Nanobody mutants against a DUF2283 protein

The target is a DUF2283 domain-containing protein from Actinomycetes: MFIEARIPLVCSYDSDADAAYIYLDHPIPAGAAEQLVPFEPEDGMFNLDLNADGHVLGVEIIGARKYLPPALLQAILAQSQDTNE

The starting nanobody, numbered sequentially along its chain: QVQLQESGGGLVQAGGSLRLSCAASGRTDSTRSMGWFRQAPGKEREFVAAVYWLVGATYNADSVKGRFTISRDNAKNTVSLQMNSLKPEDTAVYYCAAEQWDYGDGSRIYYWGQGTQVTVSS

In silico complex, binder last:
């Protein structure tokens, strides 16, 4: 069975760090992120944050101007990805 | 509210070494990582190196691998960046950064030091 859905997610971007964060669970309480799975691309840092049960809580992308699709980064900056339309 | 104090910047000749330090004070129990970013004139701030508190692992951008080493002292909430084999292209303002969880809204927040200048002359 294949299922496709549109689900709004909370995303953030820090322009000084060039770091985007895509929340799969929000808010993330203190202490909930108990595991980290890193991946080192050439000019950045990607991280998965996991809870104690191994659920992925979020995805961090340092180097977002290079590594995020431009449309997604523009949508985060514009804060106009409201699903009402 | 974490406060970050950098030290160790300066002028050095190409091939030389410098050691930067960053001490964190105030609220440090929500720190996810600490590390270094740099910004050269006319360029965007870029990632240099980080250590992630939970796992103790360290990471470096490819441009500095083999030359720079980040280390931490958990008892003092201090990270250091040992910079060896410095090149003129390493000239930049170096910023200490602390990445923390914000308990209030569950957000990820970066806090920054004021920056320390590193100048590598040829």
């Amino acid at each position: 069975m294949f299922i496709e859905a549109r689900i709004p997610l909370v995303c953030s971007y820090d322009s000084d760090a060039d770091a985007a964060y895509i929340y799969l669970d929000h808010p993330i309480p203190a202490g909930a992120a108990e595991q980290l799975v890193p991946f080192e691309p050439e000019d950045g840092m990607f991280n998965l944050d996991l809870n104690a049960d191994g659920h992925v809580l979020g995805v961090e992308i340092i180097g977002a101007r290079k590594y995020l699709p431009p449309a997604l980064l523009q949508a985060i900056l514009a804060q106009s990805q409201d699903t009402n339309e | 509210q974490v406060q970050l104090q950098e030290s160790g910047g300066g002028l050095v000749q190409a091939g030389g070494s410098l050691r930067l330090s960053c001490a964190a004070s105030g609220r440090t129990d929500s720190t996810r990582s600490m590390g270094w970013f740099r910004q050269a004139p006319g360029k965007e701030r870029e990632f240099v190196a980080a250590v992630y508190w939970l796992v103790g692992a360290t990471y470096n951008a490819d441009s500095v691998k083999g030359r720079f080493t980040i280390s931490r002292d958990n008892a003092k909430n201090t990270v250091s960046l040992q910079m060896n084999s410095l090149k003129p292209e390493d000239t930049a303002v170096y910023y200490c950064a602390a990445e923390q969880w914000d308990y209030g809204d569950g957000s990820r927040i970066y806090y920054w030091g004021q920056g320390t200048q590193v100048t590598v002359s040829s």

All structures and binding outcomes here are computer predictions, not measurements.

1. Problem: Would we regret ordering a nanobody with Y59→S, Y103→F and R108→Q? Solution: Probably; predicted binding worsens. In CDR2, S59 hydrogen-bonds to target E40 and still touches M45, but no longer reaches P38. In CDR3, F103 and Q108 keep their predecessors' contacts. The missing ring at 59 is a plausible cause, though the mutations are not tested separately. The starting design remains the current lead.

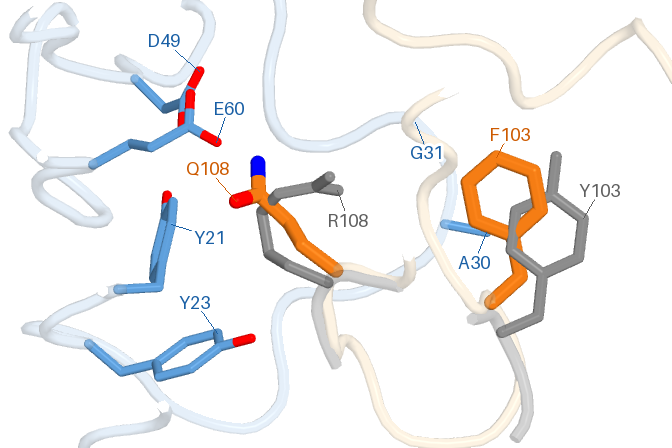
R108→Q and Y103→F near target Y21, Y23 and A30, with old side chains gray, new ones orange and target residues blue. In every panel, a dashed line is a polar contact in that particular model; the text follows the consensus of the predictions, so the two can differ.

2. Problem: Do Y52→I, V55→I and R108→H bring stronger binding than the current lead's? Solution: No, modelled binding weakens. In CDR2, I52 still rests on target L36 and M45 but loses the tyrosine's packing and hydrogen bond with N47. I55 adds target P38, and H108 preserves the old contacts. Isoleucine has no hydroxyl to offer N47, which may explain the decline.

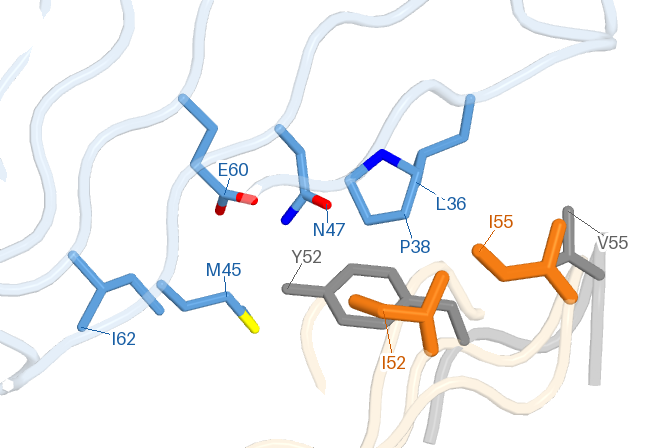
Y52→I and V55→I beside target L36, P38, M45 and N47.

3. Problem: Is the D105→F mutant a better binder than the current lead? Solution: No, they are predicted to be about on par. This CDR3 position gives up a backbone hydrogen bond with target H26, which binder S107 now engages instead. The new ring only grazes target P27, so its bulk apparently buys little. We keep D105.

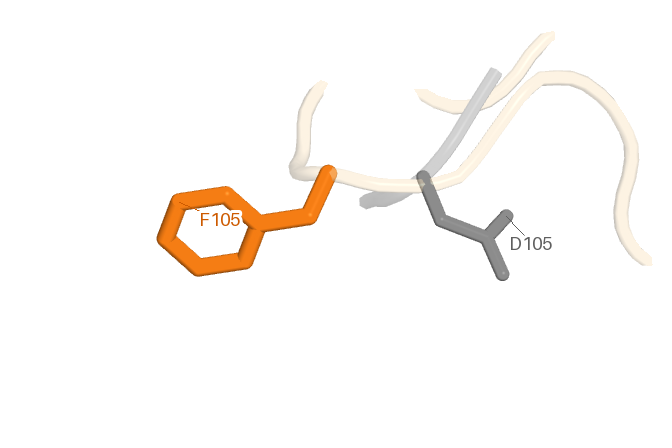
D105→F, with no target residue near enough to draw.

4. Problem: Briefly, what do R32→Y and L54→N do to binding? Solution: Little, by prediction. In CDR1, salt bridges to target D49 and E60 give way to packing and a hydrogen bond with D49. In CDR2, N54 trades packing on target E34 and Q35 for a hydrogen bond to the A33 backbone. The gains may offset the losses; neither mutation is kept.

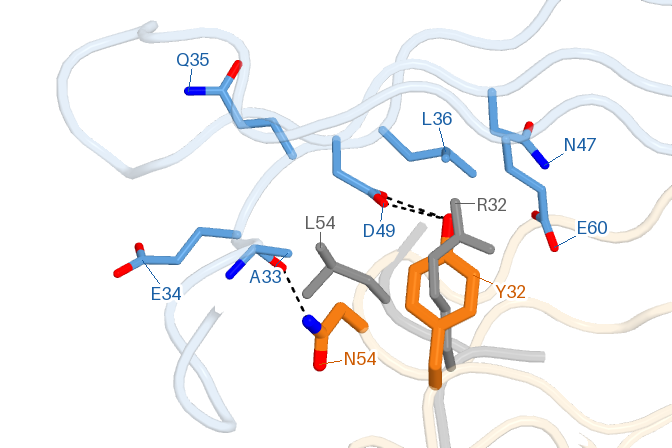
R32→Y and L54→N among target A33, E34, Q35, D49 and E60.

5. Problem: What does V55→F do to the interaction? Solution: Nothing notable; the computed interaction holds. Valine sits against target L36, whereas phenylalanine merely brushes E34. That contact with L36 seems dispensable, but the larger ring earns no place in the current lead.

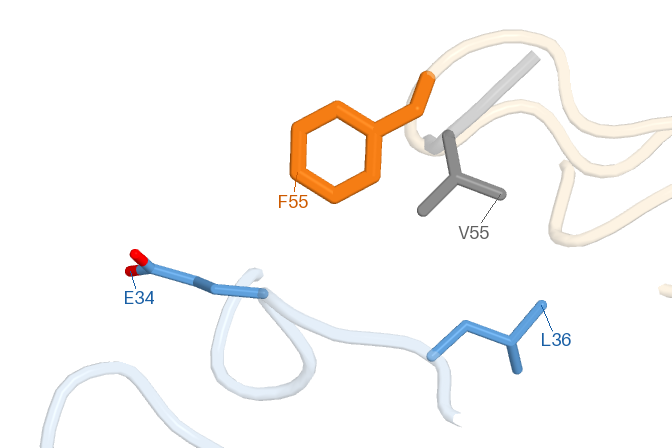
V55→F near target E34 and L36.

6. Problem: Do Y52→G, Y59→N and G106→A hurt or help? Solution: They hurt predicted binding severely. The mutant cannot be placed reliably on the target, so its contacts are unknown. Both CDR2 tyrosine rings are gone, and they cover target L36, P38, E40, M45 and N47 in the current lead. Uncovering that patch is a likely cause, though the CDR3 glycine may matter too.

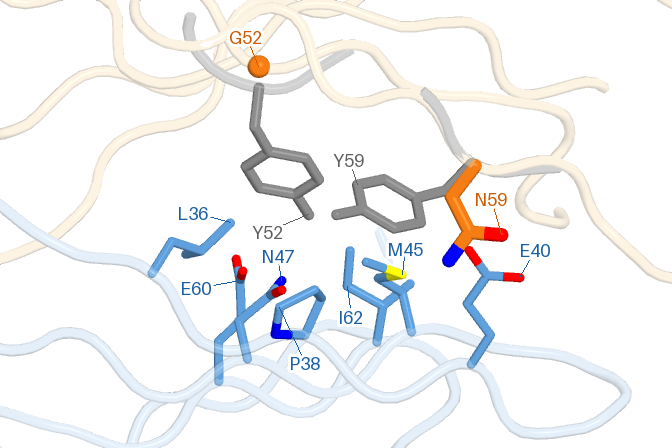
Y59→N and Y52→G, overlaid on the earlier design's pose, near target L36, P38, M45 and N47.

7. Problem: Would we regret ordering A57→S, Y103→A and S107→N? Solution: No, predicted binding improves, and this mutant becomes the current lead. Position 57 in CDR2 makes no lasting contact before or after, and N107 in CDR3 lightly touches target Y23 and H26. A103 leaves target A30, which binder W101 picks up. Trimming the tyrosine may let the loop settle, but no single mutation can claim the credit.

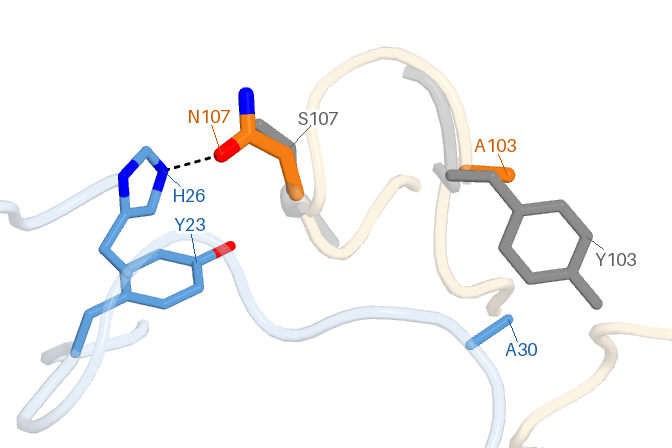
S107→N and Y103→A near target Y23, H26 and A30.

8. Problem: Do L54→H, V55→I and D105→F bring stronger binding? Solution: No, modelled binding weakens sharply. H54 abandons target E34 and Q35 and only skims A33, while I55 stays on L36 and F105 grazes P27. Mutant 4 loses the same packing at no net cost, so the contacts do not explain so large a drop.

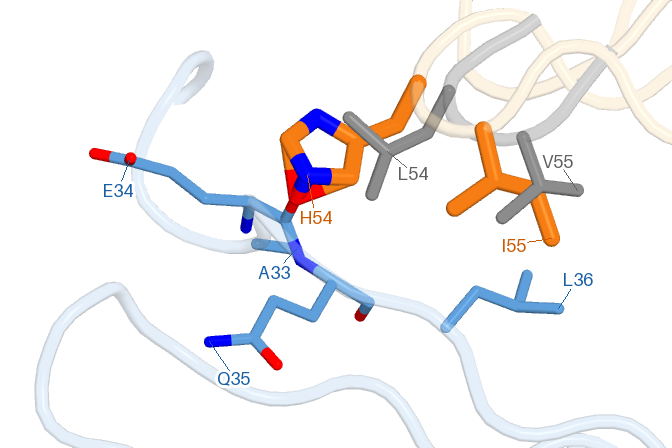
L54→H and V55→I along target A33, E34, Q35 and L36.

9. Problem: Does the mutant with E99→R and G106→L outdo the current lead? Solution: No, it is predicted to be a poorer binder. In CDR3, R99 replaces a like-charge encounter with target E60 by a salt bridge and leans on Y21. However, binder R108 loses its contacts with target Y21, Y23 and E60, and L106 finds no steady partner. The arginines may compete, or the loop may need glycine's flexibility.

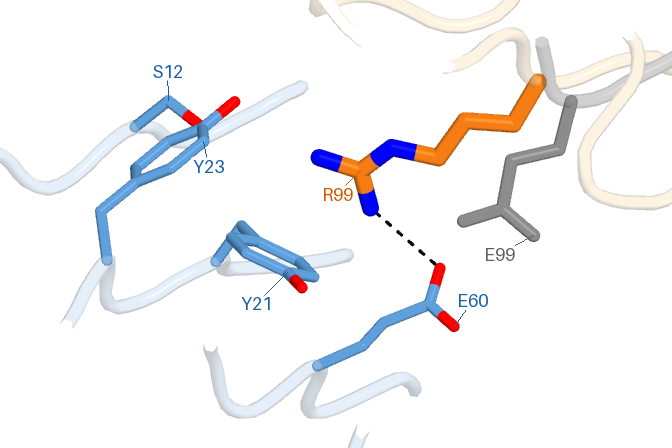
E99→R near target Y21, Y23 and E60.

10. Problem: How does R108→N affect binding? Solution: Negligibly, by prediction. Asparagine retains the packing on target Y21 and the backbone hydrogen bond with Y23, but drops the salt bridge to E60. That bridge appears to add little overall. The current lead stands.

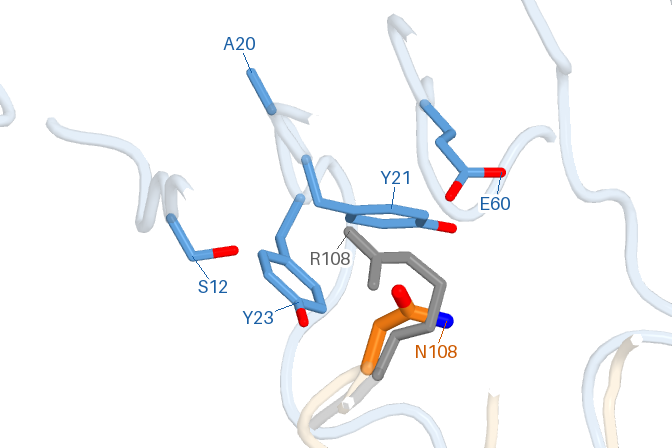
R108→N near target Y21, Y23 and E60.

11. Problem: What does Y110→L do to the interaction? Solution: It greatly loosens the modelled interaction. This CDR3 tyrosine lies against target D14, A17 and A19 and hydrogen-bonds to E60. Leucine, shorter and without a hydroxyl, makes only glancing contact with D14 and A17. As the sole mutation, it marks Y110 as a likely anchor.

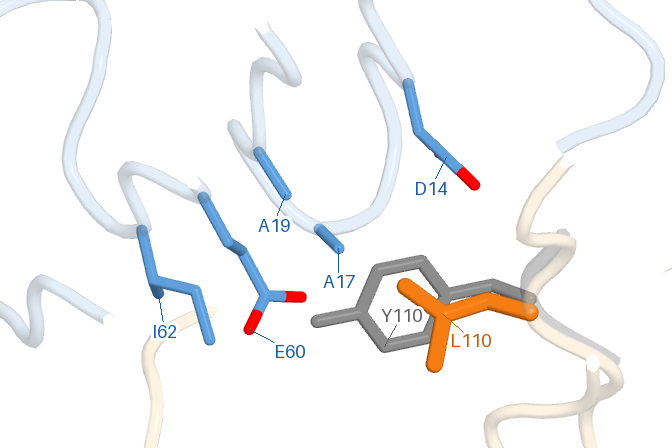
Y110→L near target D14, A17, A19 and E60.

12. Problem: Does R108→L hurt or help? Solution: It helps predicted binding and gives us a new current lead. Like asparagine, leucine keeps target Y21 and the backbone bond with Y23 while forfeiting the E60 salt bridge. Since only leucine brings a gain, a nonpolar side chain probably suits the Y21 ring better.

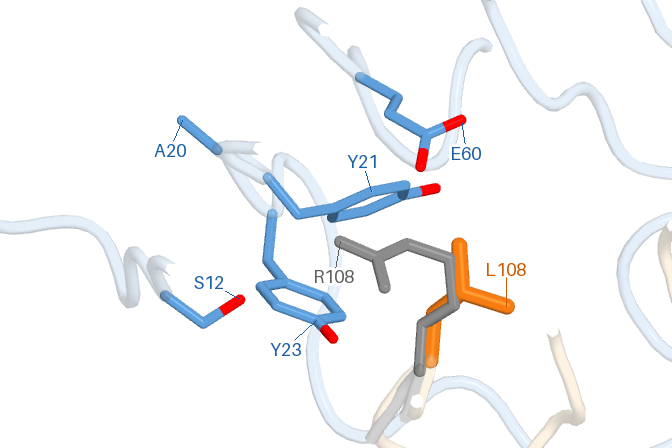
R108→L beside target Y21, Y23 and E60.

13. Problem: Would we regret ordering Y52→L? Solution: Probably; computed binding gets worse. Leucine touches target L36 and P38 but lets go of M45 and N47, and binder V55 slips off L36. As mutant 2 also suggests, hydrophobicity alone seems no substitute for tyrosine's reach and hydroxyl.

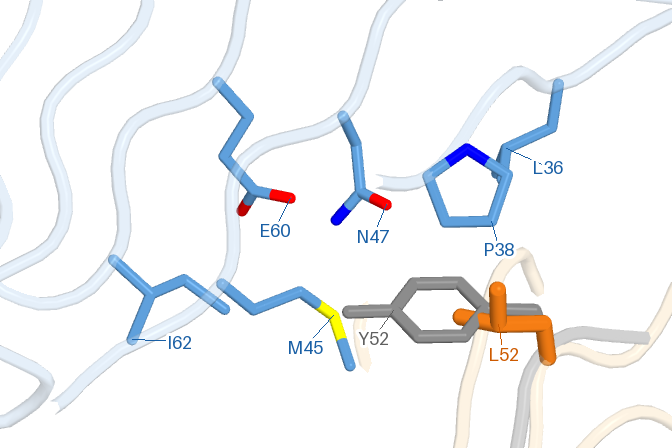
Y52→L among target L36, P38, M45 and N47.

14. Problem: Do E99→Y and W101→L bring stronger binding? Solution: No, predicted binding weakens. Y99 removes the like charge and rests on target E60. But where W101 in CDR3 spans target Y21, I28, A30, A33 and D49, leucine holds only I28 and A30. The lost coverage may outweigh new hydrogen bonds from binder Y52 and Y110 to target E60.

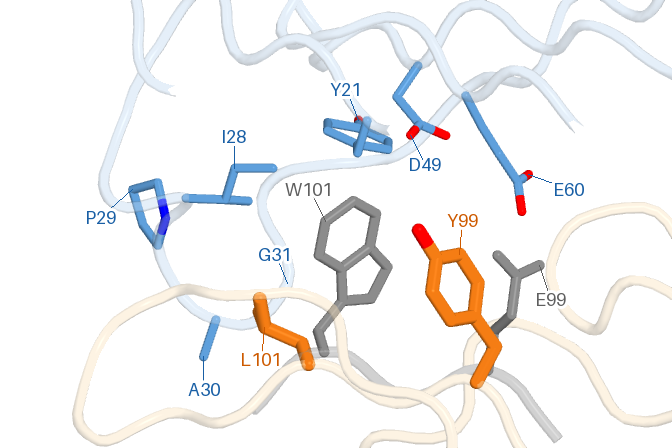
W101→L and E99→Y near target Y21, I28, A30, D49 and E60.

15. Problem: Is the mutant with W101→F and N107→E better than the current lead? Solution: No, it is expected to bind less well. E107 preserves the hydrogen bond to target H26 and adds packing on Y23 and H26. F101 keeps target I28 and A33 but misses Y21, A30 and D49. The site seems to favor tryptophan's double ring, although both replacements come with a second mutation.

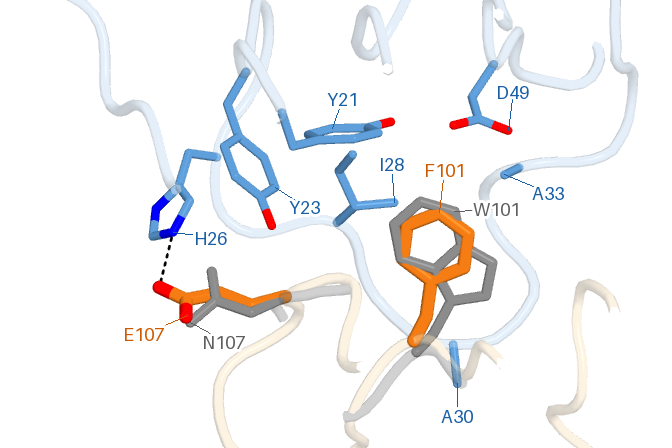
W101→F and N107→E near target Y21, Y23, H26, I28 and A33.

16. Problem: Briefly, what do E99→T and D105→T do to binding? Solution: They improve it in the prediction, and both enter the current lead. T99 puts a small neutral group near target E60, while position 105 still only brushes H26 and P27. Binder Y110 regains its hydrogen bond to target E60, and framework F47 reaches target M45. Relief of charge repulsion is plausible, but neither threonine is tested alone.

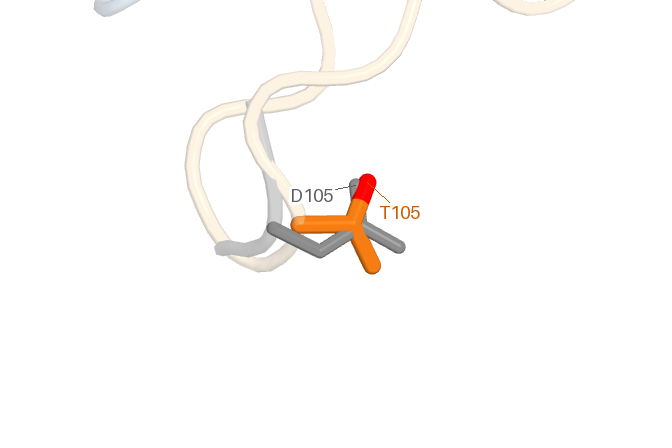
D105→T, with no target residue within drawing range.

17. Problem: What do Y52→K, T99→R and N107→L do to the interaction? Solution: They loosen the predicted interaction considerably. K52 touches target L36 and hydrogen-bonds to its backbone but leaves M45 and N47. L107 keeps target Y23 without the H26 hydrogen bond, and binder F37 and L54 also lose packing. R99's salt bridge to target E60 evidently cannot make up for the combined losses.

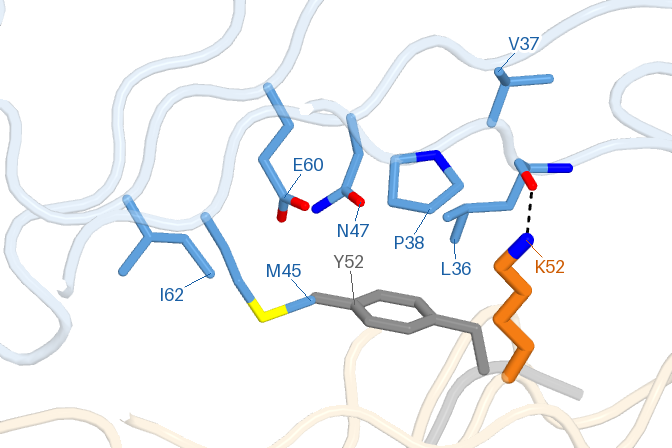
Y52→K near target L36, P38, M45 and N47.

The best design is mutant 16, predicted to bind far better than the start. It carries A57→S, E99→T, Y103→A, D105→T, S107→N and R108→L: QVQLQESGGGLVQAGGSLRLSCAASGRTDSTRSMGWFRQAPGKEREFVAAVYWLVGSTYNADSVKGRFTISRDNAKNTVSLQMNSLKPEDTAVYYCAATQWDAGTGNLIYYWGQGTQVTVSS

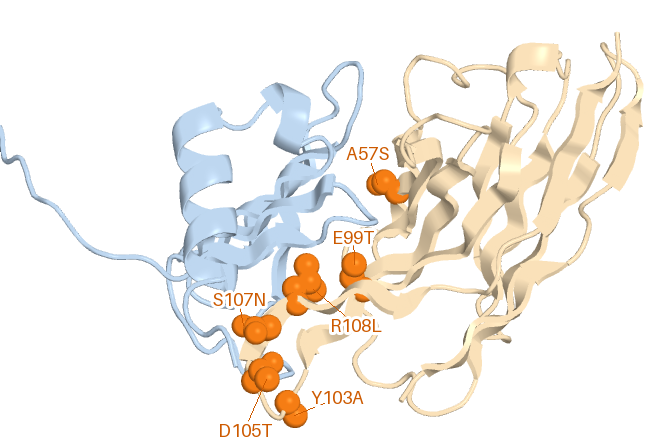
The final complex, with the target pale blue, the binder pale orange and mutated side chains as orange spheres.

What, then, does this target want? The predictions most clearly favor tyrosine at binder 110, over target D14, A17 and A19, and at binder 52, against L36, M45 and N47, their hydroxyls available to E60 and N47. Leucine is preferred at binder 108, against target Y21. Evidence from combined mutations also supports tryptophan at 101, tyrosine at 59, a small neutral residue at 99 and a hydrogen-bonding one at 107. Framework F37, F47 and W112 supply further packing, though none is varied.

The predictions discourage shrinking the central aromatics or adding bulk at 55 and 105, where it finds little to touch. Nor do they reward chasing target E60 with arginine at 99: both mutants with that salt bridge lose other contacts and fare worse.